Student: Which surface does the binder cover on this target, ribosome-binding factor A from Desertifilum?

The target sequence is: MATGRRVSRVASLIKREISQMLLNDIKDDRVGAGMVSVTDVDVSGDLQHAKVFVSIYGTDEARAETMEGLRSATPFVRSELGQRVRLRRTPEVIFLEDRSLERGDRILHLIDQLKPLSSSMDEEDIGAEE

The starting minibinder is: HSEEELRRFMRRHNRMKRNAKEAFQEVAEVIEDSGMPSSTQEKLREVLRERQEDFERRAQKRLERFLRRMQ

Predicted starting complex, target first:
Amino acid sequence: MATGRRVSRVASLIKREISQMLLNDIKDDRVGAGMVSVTDVDVSGDLQHAKVFVSIYGTDEARAETMEGLRSATPFVRSELGQRVRLRRTPEVIFLEDRSLERGDRILHLIDQLKPLSSSMDEEDIGAEE
Amino acid sequence: HSEEELRRFMRRHNRMKRNAKEAFQEVAEVIEDSGMPSSTQEKLREVLRERQEDFERRAQKRLERFLRRMQ
């Protein structure tokens, strides 16, 4: 059973190795369509699954093309990871686009919409207590 | 002052708190379902928690002001 510290350490190691592979080793031309960086890796507690989040700079078309290339390259990446990171079993790898800038901003706006609940916007009569 | 005023205030006050709690819970679900990295989700949950604590603090102050005025 893996500890939170061990899970975190494995995630950092995977992030480093896959970042190096993206720079040097993946030969699929679609991966070069946009600028790709690994932003985060979430590893399951049993160390069997790794979600590799990537940020891609480019047009919508370049981003889609890059994700398709990464999906195609996944077996190669997993095989290379197994050689570079000596775990008892190599985790399954899935590449996910990191849309946190867009999605996080949307959620912060949702949180800001809760402000009126503090200012008693729900009922017009409440303001009369002053 | 009247006991009717207090009952009306307390009904509105409790409804406001209930509605806010439901709204905060809905945003927490949006965060959970977002598909973002776990670290990002946790940061957003902390922002949400801070906003909820601020709401509860302000709601308590409103109640205290009302009760002072009833004296």

Tutor: Its two helices lie along the target's C-terminal helical stretch, where Ile107, Ile111 and Leu114 offer a hydrophobic face and acidic residues follow. The turn between the binder's helices meets target strands bearing Asp40, Asp42 and Phe53. All structures and binding outcomes here come from computation, not experiment. Each design is compared with the template, the best design so far.

Student: Binder Thr40, early in the second helix, only grazes target Ser100. What does Thr40Ala do?

Tutor: The design ranks higher and becomes the template. Alanine also just brushes Ser100, but farther along, binder Arg58 gains contact with target Ser118 and a salt bridge to Asp122, while binder Arg62 pairs with target Glu124. Alanine favors helices more than threonine does, which may help seat this one.

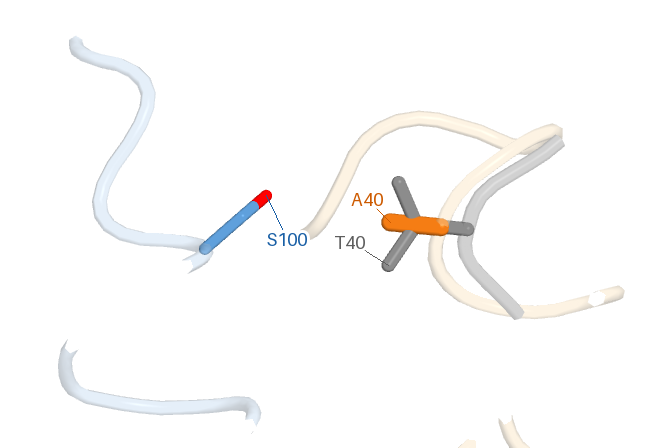
Thr40Ala beside target Ser100, with the old side chain gray, the new one orange and target residues blue. Each close-up shows one of several predicted models, with close polar atoms joined by dashes; the description keeps to bonds found in a majority of the models.

Student: Binder Ala59 rests against target Met121. How does Ala59Met fare?

Tutor: It underperforms in silico, so alanine stays. The methionine finds no lasting contact, and binder Arg58 and Arg62 lose their salt bridges, although Val27 gains packing on target Ile111. The longer side chain probably disturbs a close fit around Met121.

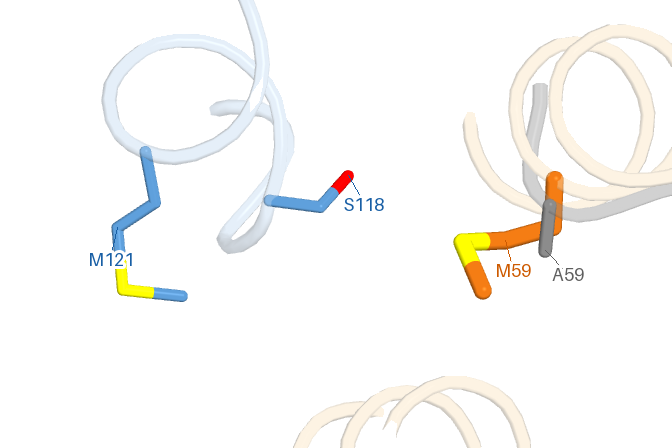
Ala59Met with target Ser118 and Met121.

Student: What about Leu48Ile, where the binder's leucine packs against target Ile111?

Tutor: That ranks far lower, and leucine is kept. No reliable bound arrangement emerges, so there are no new contacts to read. Isoleucine is equally large but branches next to the backbone, which may spoil the packing or the helix.

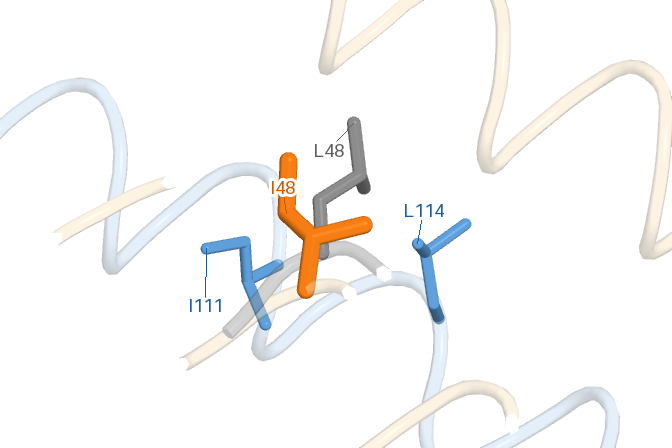
Leu48Ile with target Ile111 and Leu114.

Student: Binder Ser34 makes a backbone hydrogen bond with target Arg103, and binder Arg58 touches Ser118 and Met121 while pairing with Asp122. What happens with Ser34Arg/Arg58Gln?

Tutor: The pair underperforms badly in silico and is dropped. The model cannot place this binder with confidence. Arg34 might be repelled by Arg103, and glutamine cannot form a salt bridge, but neither mutation is tested alone.

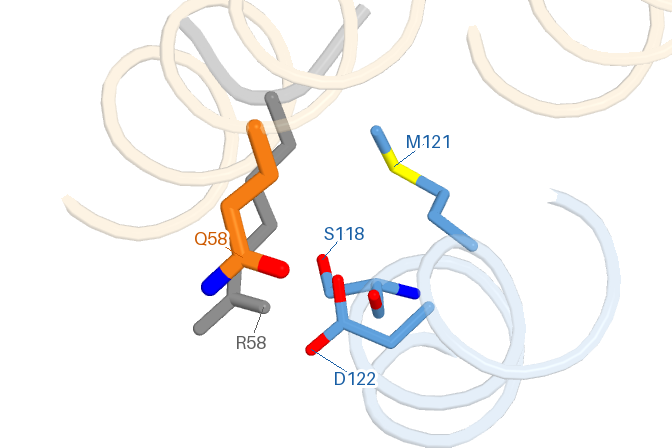
The Arg58Gln mutation with target Ser118, Met121 and Asp122.

Student: Binder Arg51 lies against target Ile111 and Lys115 and forms a salt bridge with Asp112. And Arg51Tyr?

Tutor: It ranks about level, leaving the template unchanged. Tyrosine keeps the packing and hydrogen-bonds to Asp112. Losing the salt bridge may be offset by removing a positive charge from beside Lys115.

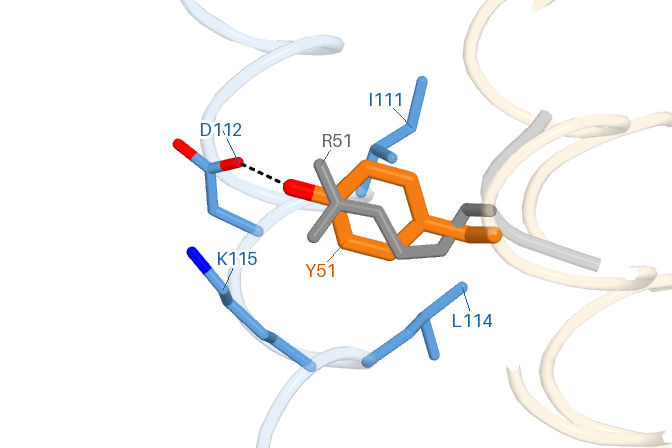
Arg51Tyr with target Ile111, Asp112, Leu114 and Lys115.

Student: In the binder's turn, Pro37 nestles against target Asp40, Phe53 and Asp98. How does Pro37Lys do?

Tutor: Far lower in the ranking, so proline remains. The predicted complex is too uncertain to interpret. Lysine might seem suited to the aspartates, but proline's ring restrains the backbone and offers Phe53 a compact nonpolar surface, and those properties may matter more.

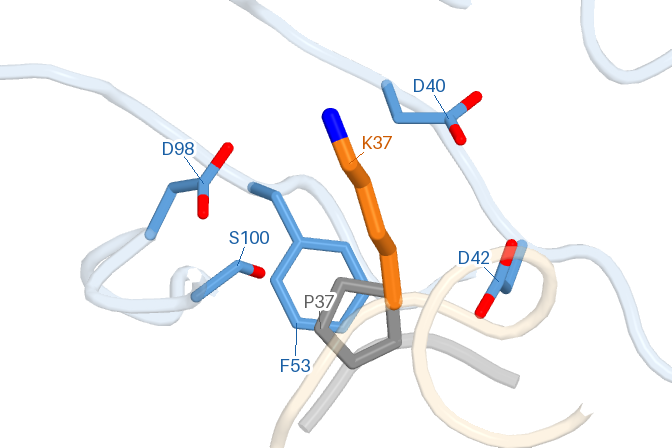
Pro37Lys with target Asp40, Asp42, Phe53, Asp98 and Ser100.

Student: Binder Asp54 has only a glancing contact with target Ser118. What comes of Asp54Leu?

Tutor: The ranking hardly moves, and the mutation is not kept. Leucine makes no consistent target contact, and binder Arg62 loses its bridge to target Glu124. Position 54 seems too peripheral for a hydrophobic group to help.

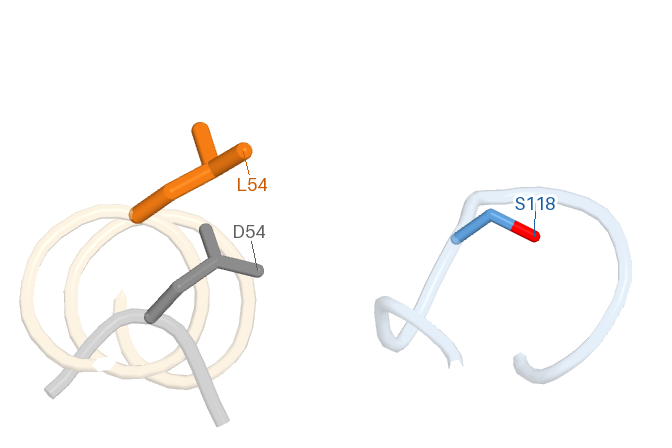
Asp54Leu near target Ser118.

Student: Binder Ser38 hydrogen-bonds to target Asp42 through both backbone and side chain. What about Ser38Arg?

Tutor: It performs much like the template in silico, so serine stays. Arginine retains the backbone bond, packs against Asp42 and forms a salt bridge with it. Meanwhile binder Arg65 trades its bridge to target Asp125 for a hydrogen bond to the Met121 backbone. The gains and losses may cancel.

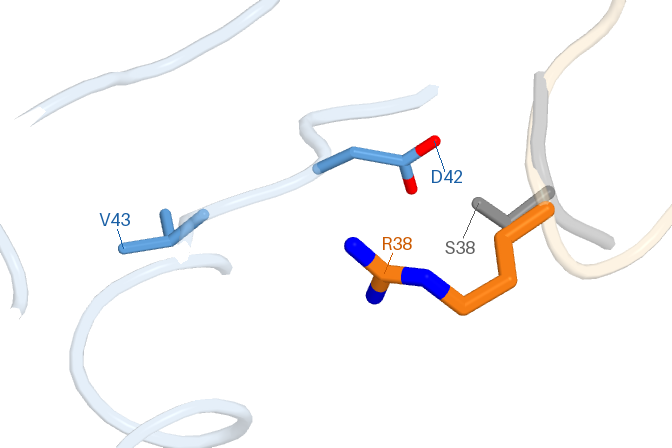
Ser38Arg with target Asp42 and Val43.

Student: On the binder's first helix, Met16 leans on target Met121. How does Met16Gln compare?

Tutor: It outperforms the template in silico and replaces it. Glutamine keeps the Met121 contact and adds a hydrogen bond to target Glu124. Binder Phe55 gains packing on target Ser118, and binder Arg62 gains a bridge to Asp122 while losing the one to Glu124. A long side chain with a polar tip plausibly suits this border between nonpolar and acidic surface.

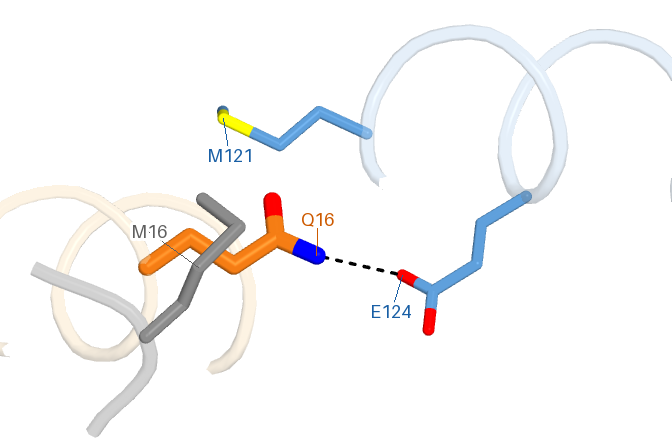
Met16Gln with target Met121 and Glu124.

Student: Binder Pro37 still sits on target Asp40, Phe53 and Asp98, and binder Arg51 on Ile111, Asp112 and Lys115. What does Pro37Val/Arg51Tyr give?

Tutor: A design that ranks far lower and is set aside. It has no dependable docked position. Arg51Tyr alone is neutral on the earlier template, so suspicion falls on losing the proline, though valine is not tested separately.

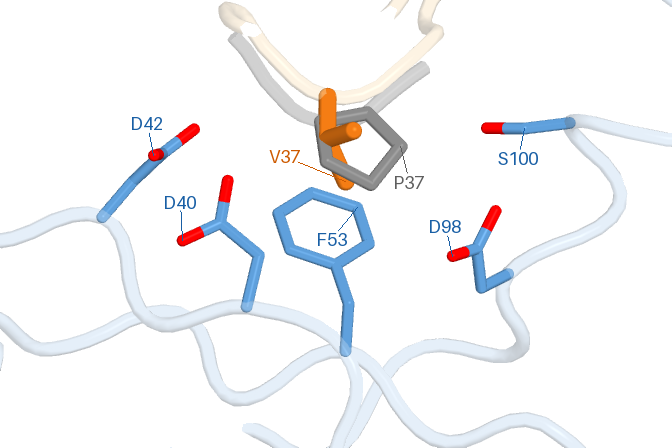
The Pro37Val mutation with target Asp40, Asp42, Phe53, Asp98 and Ser100.

Student: Binder Val27 skims target Ile107, Leu110, Ile111 and Leu114. What is the effect of Val27Ile?

Tutor: The two designs rank about equally, and valine is retained. Isoleucine packs more fully against Leu110, Ile111 and Leu114. There seems to be room for its extra carbon, but closer contact brings no clear predicted benefit.

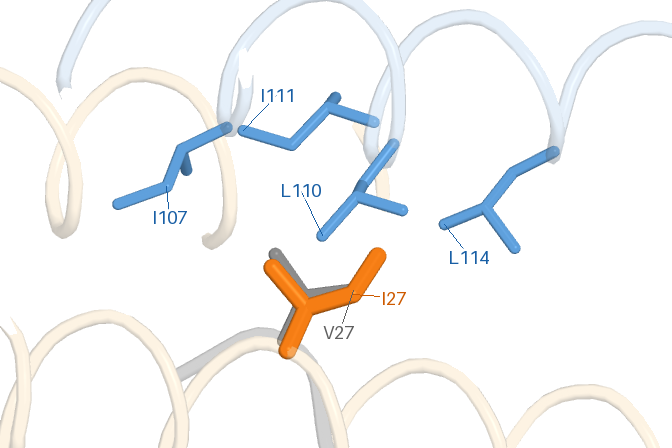
Val27Ile with target Ile107, Leu110, Ile111 and Leu114.

Student: And Val27Trp, replacing that same lightly touching valine?

Tutor: This one underperforms by a wide margin in silico, so valine again stays. The binder's placement becomes uncertain. A space that accepts isoleucine is probably too tight for tryptophan's double ring.

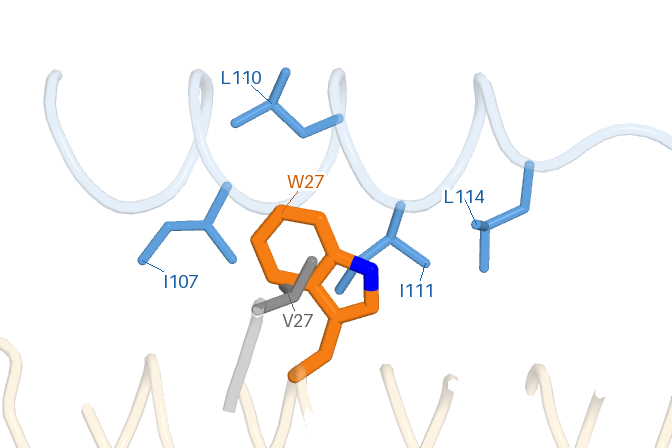
Val27Trp with target Ile107, Leu110, Ile111 and Leu114.

Student: Binder Arg58 pairs with target Asp122, while binder Arg65 just reaches Asp122 and Asp125. How about Arg58Gly/Arg65Lys?

Tutor: It ranks alongside the template, which stands. Neither new residue holds a target contact. Binder Arg12 also loses a bridge to target Glu124, and binder Phe55 loses its packing on Met121. The contacts don't explain why this costs so little, but the Arg58 bridge appears dispensable here. That hints at Ser34Arg as the trouble in the earlier pair.

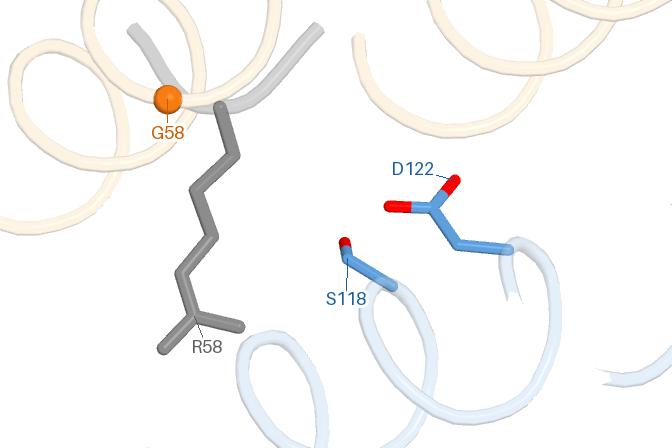
The Arg58Gly mutation with target Ser118 and Asp122.

Student: Binder Ser38 hydrogen-bonds to target Asp42, and binder Arg62 lies on Met121 and bridges to Asp122 and Asp125. What does Ser38Arg/Arg62Lys do?

Tutor: It ranks higher, and both mutations enter the template. Arg38 keeps the backbone bond and adds packing and a salt bridge with Asp42, plus a hydrogen bond to the backbone of target Val43. Lys62 keeps only the Met121 contact. Binder Arg65 gains a bond to the Met121 backbone, while the Arg12 bridge and Phe55's contact with target Ser118 disappear. A firmer hold on the strand may help, but Ser38Arg alone is neutral on an earlier template and Arg62Lys is never isolated, so neither can take the credit.

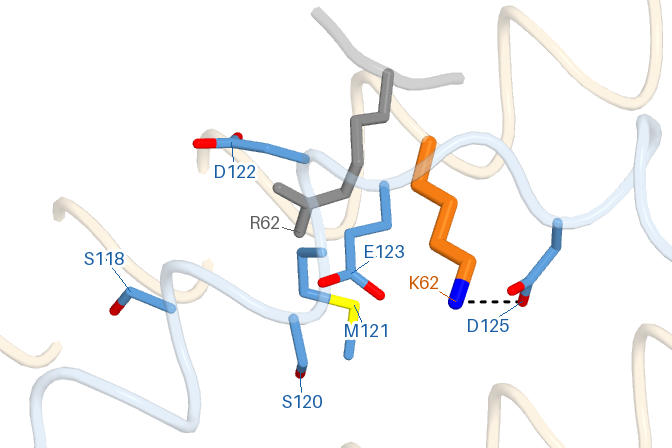
The Arg62Lys mutation with target Ser118, Ser120, Met121, Asp122, Glu123 and Asp125.

Student: What happens with Pro37Asp, at the binder proline lying against target Asp40, Phe53 and Asp98?

Tutor: The design ranks much lower and is discarded. No trustworthy complex is predicted. Repulsion from the target's aspartates could contribute, but designs with lysine or valine here also fall sharply, making the loss of proline's shape and rigidity the likelier common cause.

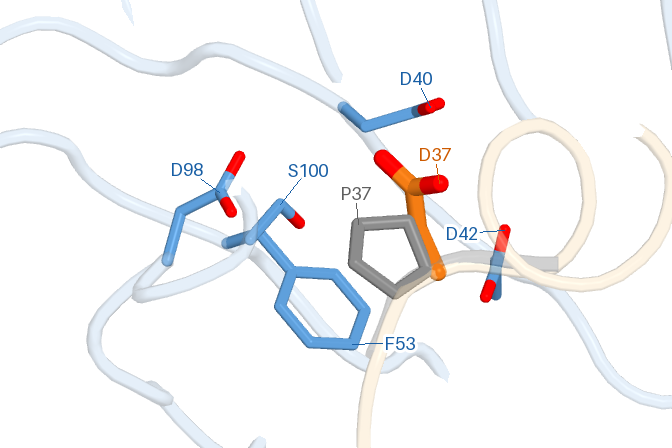
Pro37Asp, laid onto the earlier design's pose, with target Asp40, Asp42, Phe53, Asp98 and Ser100.

Student: Binder Arg12 has no persistent target contact in this template. And Arg12Lys?

Tutor: There is essentially no change in rank, so arginine remains. Lysine makes no stable contact either. Exchanging positive residues at the fringe of the interface probably alters little.

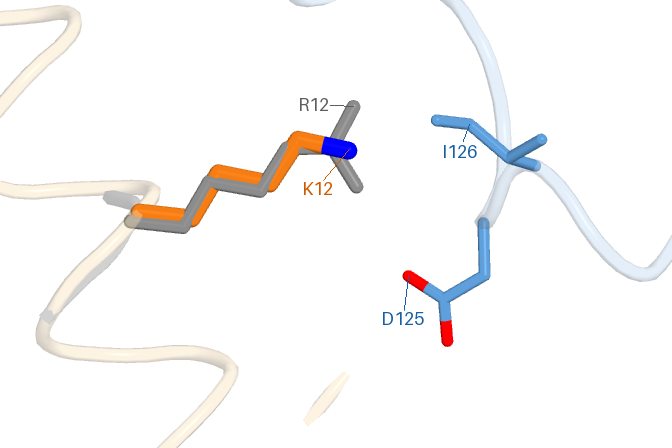
Arg12Lys near target Asp125 and Ile126.

Student: Binder Ala40 lightly touches target Ser100. How does Ala40Pro turn out?

Tutor: It underperforms in silico, and alanine is kept. Proline packs against Ser100, but binder Ser39 loses its hydrogen bond to target Asp40, and binder Val47 loses contact with Leu108. The ring may shift the start of the helix enough to loosen both.

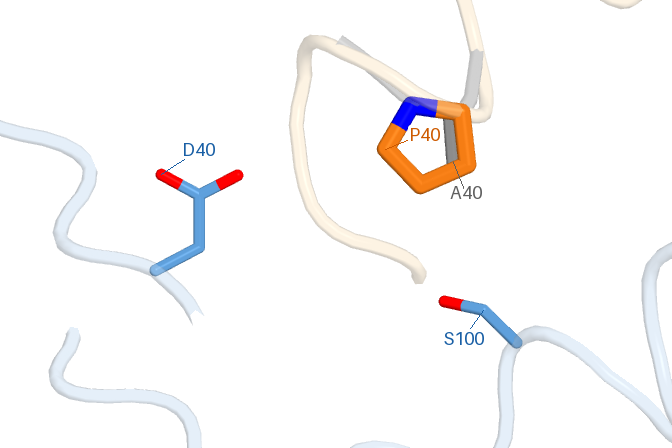
Ala40Pro with target Asp40 and Ser100.

Student: Which design is best overall?

Tutor: The one carrying Met16Gln/Ser38Arg/Thr40Ala/Arg62Lys. It ranks far higher than the start, and its interface is predicted with confidence.

Its sequence is: HSEEELRRFMRRHNRQKRNAKEAFQEVAEVIEDSGMPRSAQEKLREVLRERQEDFERRAQKKLERFLRRMQ

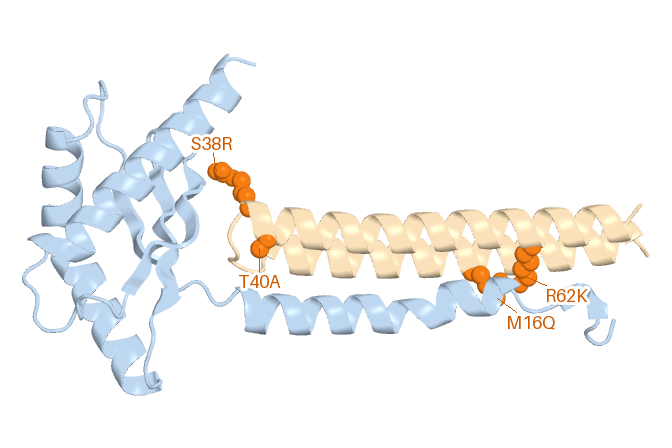
The final complex, with the target pale blue, the binder pale orange and side chains that differ from the start as orange spheres.

Student: So what does this target want from a binder?

Tutor: The predictions favor a closely fitted hydrophobic face. Binder Val30, Ile31, Leu44, Val47 and Leu48 cover target Ile107, Leu108 and Ile111, while Phe24 meets Leu114 and Phe55 meets Leu117 and Met121. Binder position 48 prefers leucine, 27 accepts valine or isoleucine, and 59 does better small. Glutamine suits binder position 16, beside target Met121.

At the turn, they favor binder Pro37 against target Phe53, with alanine at binder position 40. Polar groups meet the target's aspartates: binder Ser39 at Asp40, serine or arginine at position 38 for Asp42, and arginine or tyrosine at position 51 for Asp112. Salt bridges to the acidic tail come and go without tracking the ranking closely.

The changes to avoid, on these predictions, are replacing binder Pro37, putting isoleucine at 48 or proline at 40, crowding 27 with tryptophan or 59 with methionine, and possibly placing arginine at 34, beside target Arg103.